# Designing a minibinder against the ribosomal maturation protein DarP

The DarP target sequence, from a Pseudomonadales bacterium: MTEQDNFDWSQLPPSKSQRKRDMIGVQKLGEELTTLSKKQLDKLPLSAELRAGIAEFNRLPNKHEAKRRQLQFIGRLMRDADHEAIQQELDRMRTPDRAEVRRAQLIEQWAERLLGGSEDDINAFVDTWPLAERQAIRQILRNHGKDNEDSARVHRRRLLNYIKEFIE

The starting 85-residue minibinder: MDFIELFLEKAGGDPKKAAELLAEFLLALLKEEGDEQRYDNLKFLGEVYLEEKDEESYFDFMEKQENVMREYEVSFEEVEEFYRQ

Structure prediction before any mutation:
């Protein structure tokens, strides 16, 4: 339990509207957990019960009424969870440190360089990160802009996804 | 400017339309990335939130999706290219 979980009931009782808004906020935090990847969920201080609740939500089909009820159940579990600690870790994930910002910038810079460049730029990338494969980069670049302009965005994203695995 | 402001601009300042545009972009992104679980969950959550008649709900929906955009390193240019017609 955090001190924020120990809301001070000795003050004047909150209005009916204030209590409703407070409950909605905790429920909304529980709903936010369903937008996270497994890697992100693994970093959060979640109880085994809450993790199981999210896993069940993910398993349920969208058109099944049970999925809506499961979302509500996750919201109820949040009332007993350390929601301040969970929110704090979510906020930390939203605030990348200087190294993460630099890495993101480097990924973008190399993607633009490779897309607008030549074989020399591919060689420069692989010289910097020797585990990268020239053939993979060439194939992604050959597909860029092929067929129509709408595919250019998808191929740019595929290049970003490939090169980011090597850039540290 | 943040992504919510970008989608609001594209929606002419209408928060419900902004949330719909953001959802449309992210559904396409998640499909392209093969992220089937979050594609299904986003589709479900969009239906839940966009049935509300409350601007706060539309903004809350959009704010919760920023984690997905950050995880996939979405750029403003990528969003612009998606809607360039």
């Amino acid at each position: 339990m955090t001190e924020q979980d120990n809301f001070d009931w000795s003050q004047l009782p909150p209005s009916k509207s204030q209590r409703k808004r407070d409950m909605i906020g905790v429920q909304k935090l529980g709903e936010e957990l369903t937008t996270l990847s497994k890697k992100q969920l693994d970093k959060l201080p979640l109880s085994a019960e809450l993790r199981a609740g999210i896993a069940e939500f993910n398993r349920l089909p969208n058109k099944h009424e049970a999925k809506r009820r499961q979302l509500q159940f996750i919201g109820r579990l949040m009332r007993d969870a350390d929601h301040e600690a969970i929110q704090q870790e979510l906020d930390r994930m939203r605030t990348p440190d200087r190294a993460e910002v630099r890495r993101a910038q480097l990924i973008e810079q190399w993607a633009e360089r490779l897309l607008g460049g030549s074989e020399d730029d591919i060689n420069a990338f692989v010289d910097t990160w020797p585990l990268a494969e020239r053939q993979a980069i060439r194939q992604i670049l050959r597909n860029h802009g092929k067929d129509n302009e709408d595919s250019a965005r998808v191929h740019r994203r595929r290049l970003l996804n490939y090169i980011k695995e090597f850039i540290e | 400017m943040d992504f919510i402001e970008l989608f609001l601009e594209k929606a002419g300042g209408d928060p419900k339309k902004a949330a719909e545009l953001l959802a449309e972009f992210l559904l396409a992104l998640l499909k392209e990335e093969g992220d089937e679980q979050r594609y299904d969950n986003l589709k479900f959550l969009g239906e839940v939130y966009l049935e509300e008649k409350d601007e706060e709900s539309y903004f809350d929906f959009m704010e919760k999706q920023e984690n997905v955009m950050r995880e996939y390193e979405v750029s403003f240019e990528e969003v612009e290219e998606f809607y360039r017609q």

The site is mostly helical and rich in charged residues. Binder helix 3 lies against target F57, N58, N62, K67, R68 and L71, while helix 4 follows the target stretch from K28 to L36. Helices 2 and 5 bring glutamates up to target R153 and R157.

The structures and every effect on binding are computed predictions, not measurements. Mutated residues always belong to the binder, and the partners they touch belong to the target.

## 1. V48->L and K64->M

V48 on helix 3 grazes target R68, and K64 on helix 4 lies against target K28 and E32. The candidate ranks far worse than the starting design, which stays in place. It has no reliable predicted pose, so there are no new contacts to inspect. Losing a positive charge beside a glutamate could matter, but so could the larger side chain at 48.

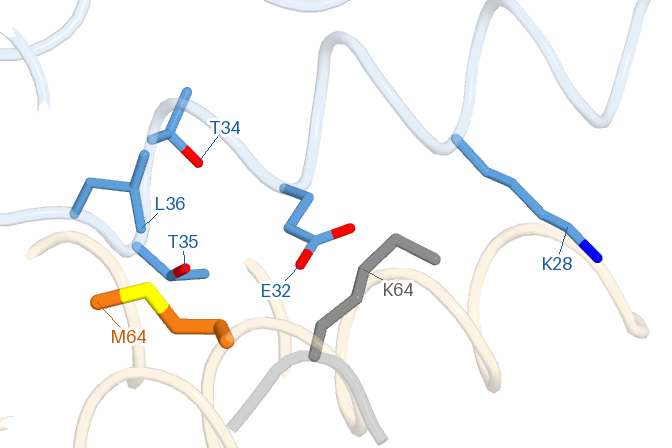
K64->M laid onto the earlier pose near target K28, E32 and T35, with the old side chain gray, the new one orange and target residues blue. Throughout, dashed lines are the polar contacts of just the one model drawn; only those that persist from model to model count as bonds in the text.

## 2. V48->Q, K64->D and E78->Y

The same two positions change along with E78 on helix 5, which forms salt bridges with target R153 and R157. Predicted affinity falls sharply, and again no convincing complex emerges. Tyrosine gives up the charge pairing, and aspartate would put an acid near target E32. Both are plausible liabilities, though neither is tested alone.

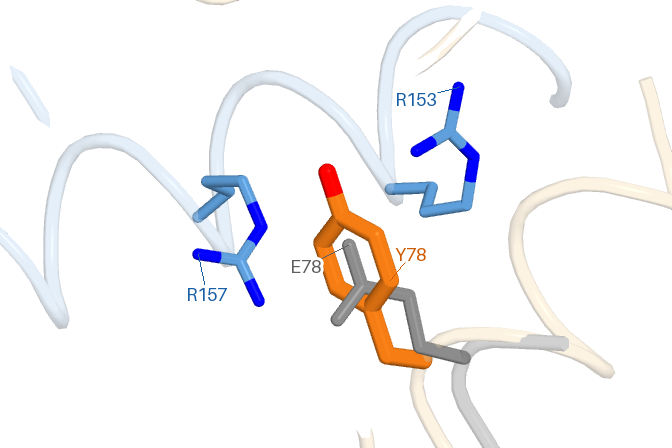
E78->Y laid onto the earlier pose, with target R153 and R157.

## 3. K16->L and E71->G

K16 on helix 2 makes no lasting contact with the target, while E71 on helix 4 brushes S37, Q40 and K164. This pair is expected to enhance affinity, and the candidate becomes the best design so far, so both mutations carry forward.

L16 stays out of the interface, and G71 keeps only a glancing contact with Q40. The contacts do not explain the gain. Leucine may suit the binder's own helix, or glycine may let the end of helix 4 settle differently.

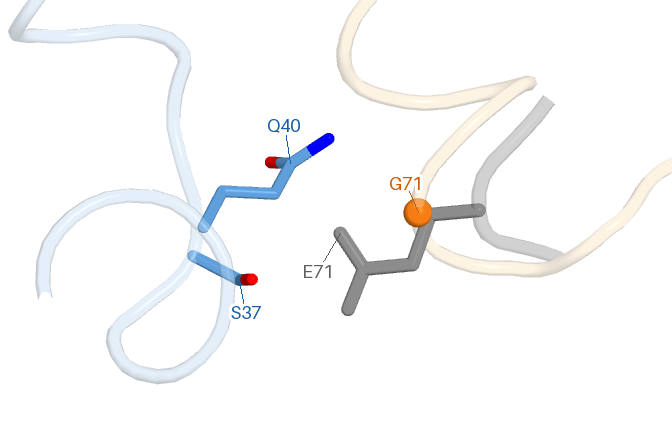
E71->G, with target S37 and Q40.

## 4. Q37->S, D40->Y and E73->D

On helix 3, Q37 rests on target N58 and D40 makes a backbone hydrogen bond to N62. The loop residue E73 pairs with both R103 and K164. The candidate ranks much worse and is dropped.

S37 now hydrogen-bonds to the backbone of N58, and Y40 leans on N62 without the earlier hydrogen bond. D73 keeps K164 but loses R103, probably because aspartate is one methylene shorter. Binder F44 and K64 pick up contacts with H64 and T35 respectively, which evidently do not compensate.

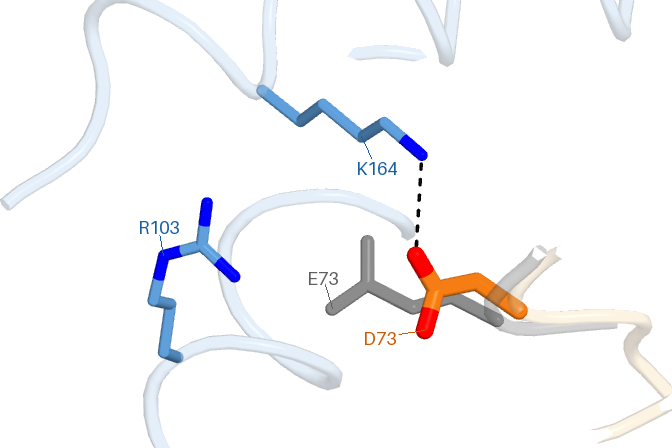
E73->D, with target R103 and K164.

## 5. L29->V, V48->I and Y72->L

L29 on helix 2 sits against target R157, and Y72 on helix 4 hydrogen-bonds to that arginine through its backbone. V48 is still at the fringe of R68. The candidate ranks better, and all three mutations enter the best design so far.

V29 still reaches R157, and L72 preserves the backbone bond, which does not need an aromatic ring. I48 lightly touches L71 as well as R68. With so little change in contacts, a subtly better hydrophobic fit is only a guess, and no single mutation can take the credit.

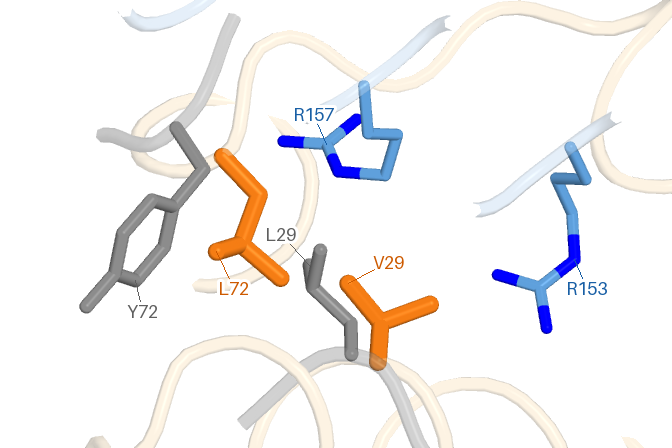
Y72->L and L29->V, with target R153 and R157.

## 6. E63->N and K64->M

E63 on helix 4 has no persistent partner, and its neighbor K64 now lies across target E31 and E32. Together the mutations are expected to reduce affinity substantially, and neither is kept.

The binder shifts on the target. N63 skims I24 and E31, M64 makes a backbone hydrogen bond to E31, and binder L45 settles against L71. These contacts seem to reflect a less favorable placement overall.

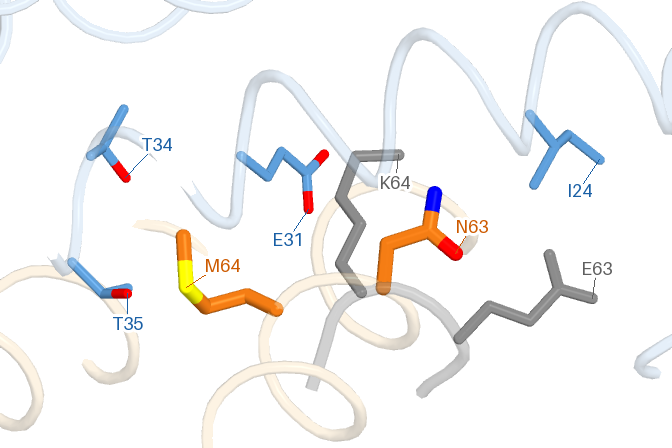
K64->M and E63->N, with the old binder laid onto the new pose near target I24, E31, T34 and T35.

## 7. D40->N and K64->M

Methionine again replaces the lysine lying on target E31 and E32, this time alongside an amide at D40, whose backbone bonds to N62. Predicted affinity is essentially unchanged, so the best design so far stands.

N40 keeps the backbone bond, and M64 covers the same glutamates. This suggests that lysine contributes largely through its aliphatic stem, which methionine can mimic. It also means that K64->M need not be the cause of the earlier losses.

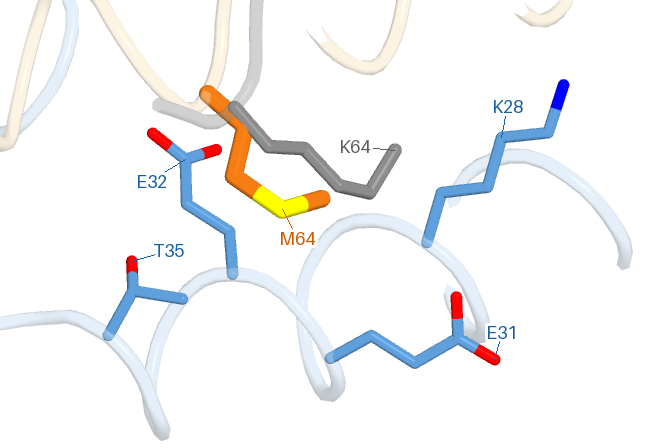
K64->M, with target K28, E31, E32 and T35.

## 8. R38->H, I48->P and K64->L

R38 on helix 3 rests on target S37, I48 grazes R68 and L71, and K64 covers E31 and E32. The candidate ranks about level with the best design so far and does not replace it.

H38 moves onto T35 and L36, hydrogen-bonding to the L36 backbone. L64 keeps both glutamates and adds T35, again suggesting that a nonpolar side chain can serve here. P48 loses touch with the target, and binder N67 loses its hydrogen bond to target E32. Proline usually strains a helix, so gains and costs may be canceling.

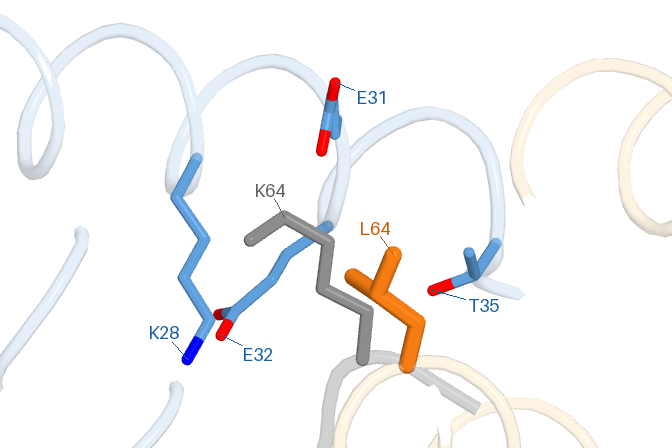
K64->L, with target K28, E31, E32 and T35.

## 9. E32->D, F44->M and D60->S

Binder E32 forms a salt bridge with R153 and contacts V154. F44 nestles among target F57, N62, K67 and R68, and D60 pairs with K28. The candidate ranks far worse, lacks a credible pose and is set aside. Shortening one acid, removing another and giving up the aromatic ring could weaken separate parts of the interface at once, but their shares cannot be told apart.

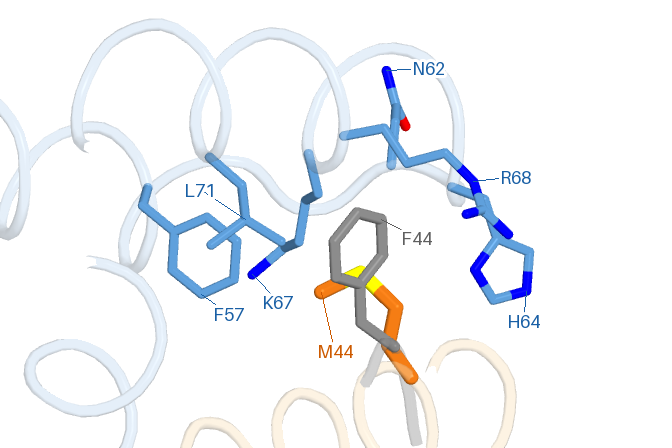
F44->M, with target F57, N62, K67, R68 and L71.

## 10. V29->A and F44->W

V29 touches target R157, while F44 fills the space between F57, N62, K67 and R68. The result is a large drop in expected affinity, and the candidate is discarded.

A29 no longer reaches R157. W44 gains L71 but loses K67, and nearby binder N41 loses its hydrogen bond to the T34 backbone. The bulkier indole may be nudging helix 3 out of place, though the truncation at 29 could matter as much. New contacts farther along, including a salt bridge from binder E81 to R156, do not rescue the design.

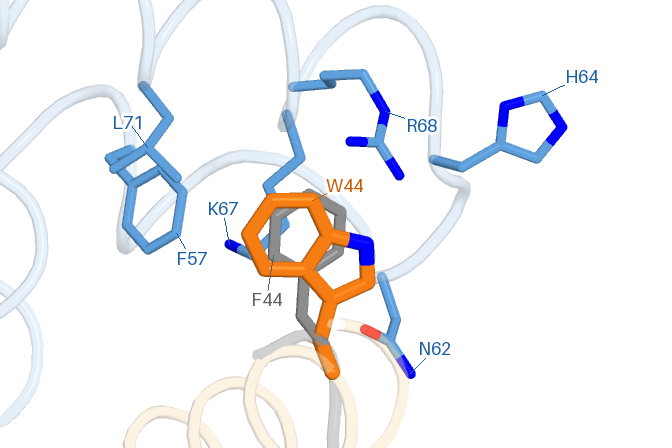
F44->W, with target F57, N62, K67, R68 and L71.

## 11. L42->I, F61->L and K64->A

Neither L42 on helix 3 nor F61 on helix 4 steadily contacts the target, whereas K64 lies on its E31 and E32. This candidate ranks much worse and is not kept, and its placement is uncertain. Alanine would remove most of the packing surface at 64, while the other mutations may disturb how the binder's own helices fit together.

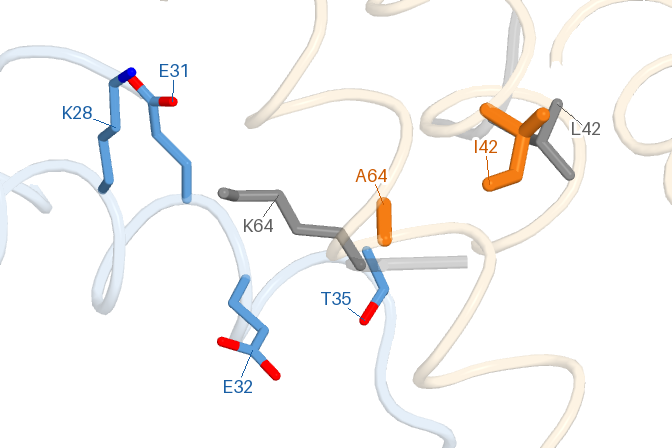
K64->A and L42->I laid onto the earlier pose, near target K28, E31, E32 and T35.

## 12. R38->Y and K64->R

R38, against target S37, becomes aromatic, and K64, against target E31 and E32, takes a broader basic group. The pair is expected to reduce affinity greatly and is left behind. No dependable pose is available to show why. Keeping a positive charge at 64 is not enough in this combination, perhaps because tyrosine or arginine fits poorly.

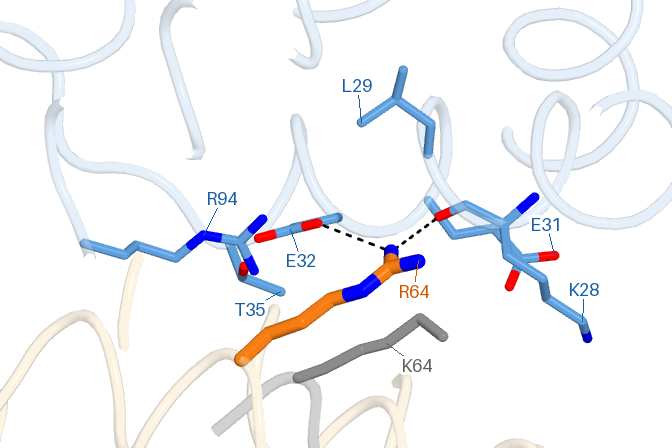
K64->R, with target K28, E31, E32, T35 and R94.

## 13. L45->W and Y49->K

On helix 3, L45 loosely borders target E31, T34, T35 and L71, and Y49 hydrogen-bonds to E31. The ranking hardly moves, and the best design so far is retained.

The pose does move. W45 packs against E31, F57 and L71, while K49 only grazes E31. Binder E24 takes over the R153 salt bridge from binder E32, and binder N41 loses its hold on T34 and F57. The tryptophan appears to gain hydrophobic contact at the expense of existing interactions.

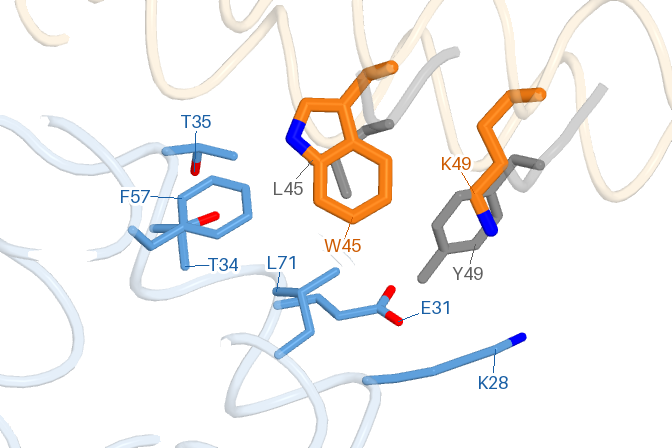
L45->W and Y49->K, with target E31, T34, F57 and L71.

## 14. I48->L and K64->M

I48 lightly touches target R68 and L71, and K64 spans E31 and E32. The candidate ranks worse and is not adopted.

L48 presses more closely on R68 but leaves L71, and M64 slides onto E32 and T35. Binder E77 also comes near the like-charged target E108. Since methionine was tolerated in candidate 7, suspicion falls on leucine, which also appeared in candidate 1. The comparison is imperfect, because candidate 7 also changed position 40.

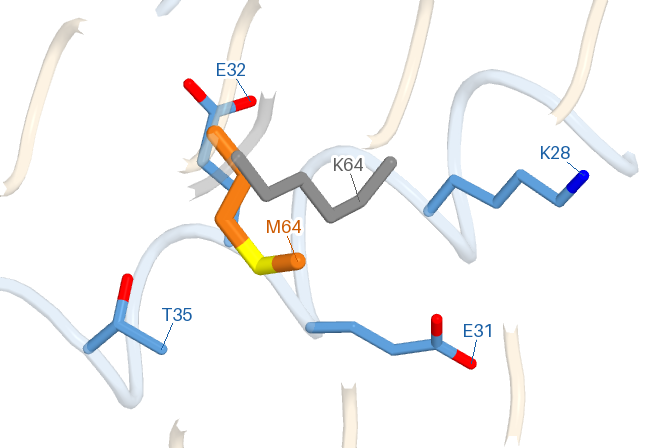
K64->M, with target K28, E31, E32 and T35.

## 15. E32->A, L45->E and K64->E

Binder E32 engages R153 and V154, while L45 and K64 both lie near target E31. Predicted affinity drops steeply, with no well-defined complex, and the mutations are rejected. Electrostatics offers a likely reason: a salt bridge is removed, and two new carboxylates would face an acidic patch.

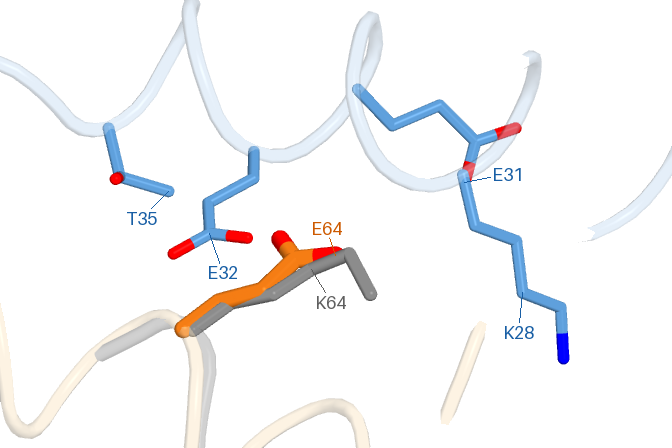
K64->E laid onto the earlier pose, with target K28, E31, E32 and T35.

## What the predictions favor at this site

The best design overall is candidate 5, carrying K16->L, L29->V, V48->I, E71->G and Y72->L. It ranks far better than the start, and its interface is predicted with confidence.

Its sequence: MDFIELFLEKAGGDPLKAAELLAEFLLAVLKEEGDEQRYDNLKFLGEIYLEEKDEESYFDFMEKQENVMRGLEVSFEEVEEFYRQ

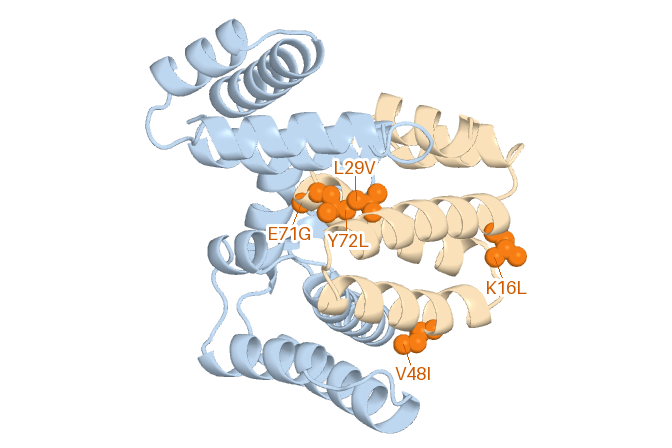
The final complex, with the target pale blue, the binder pale orange and the side chains that differ from the start as orange spheres.

The predictions favor a binder that keeps F44 against target F57, N62, K67 and R68, with binder N41 hydrogen-bonding to T34, N58 and K67. Acids meet the target's basic residues: binder E32 pairs with R153, E33 and E78 with R157, D60 with K28, and E73 with R103 and K164. Binder Y49 and N67 supply hydrogen bonds to target E31 and E32 respectively.

Medium-sized aliphatic side chains suit binder positions 29, 48 and 72. Position 64 appears to need a packing surface, which lysine supplies and methionine or leucine can match in some combinations.

Every mutation came with others, so the cautions are inferences. The predictions argue against replacing F44, shortening or removing the salt-bridging acids, trimming 29 or 64 to alanine, using leucine at 48, and placing acids opposite target E31 and E32.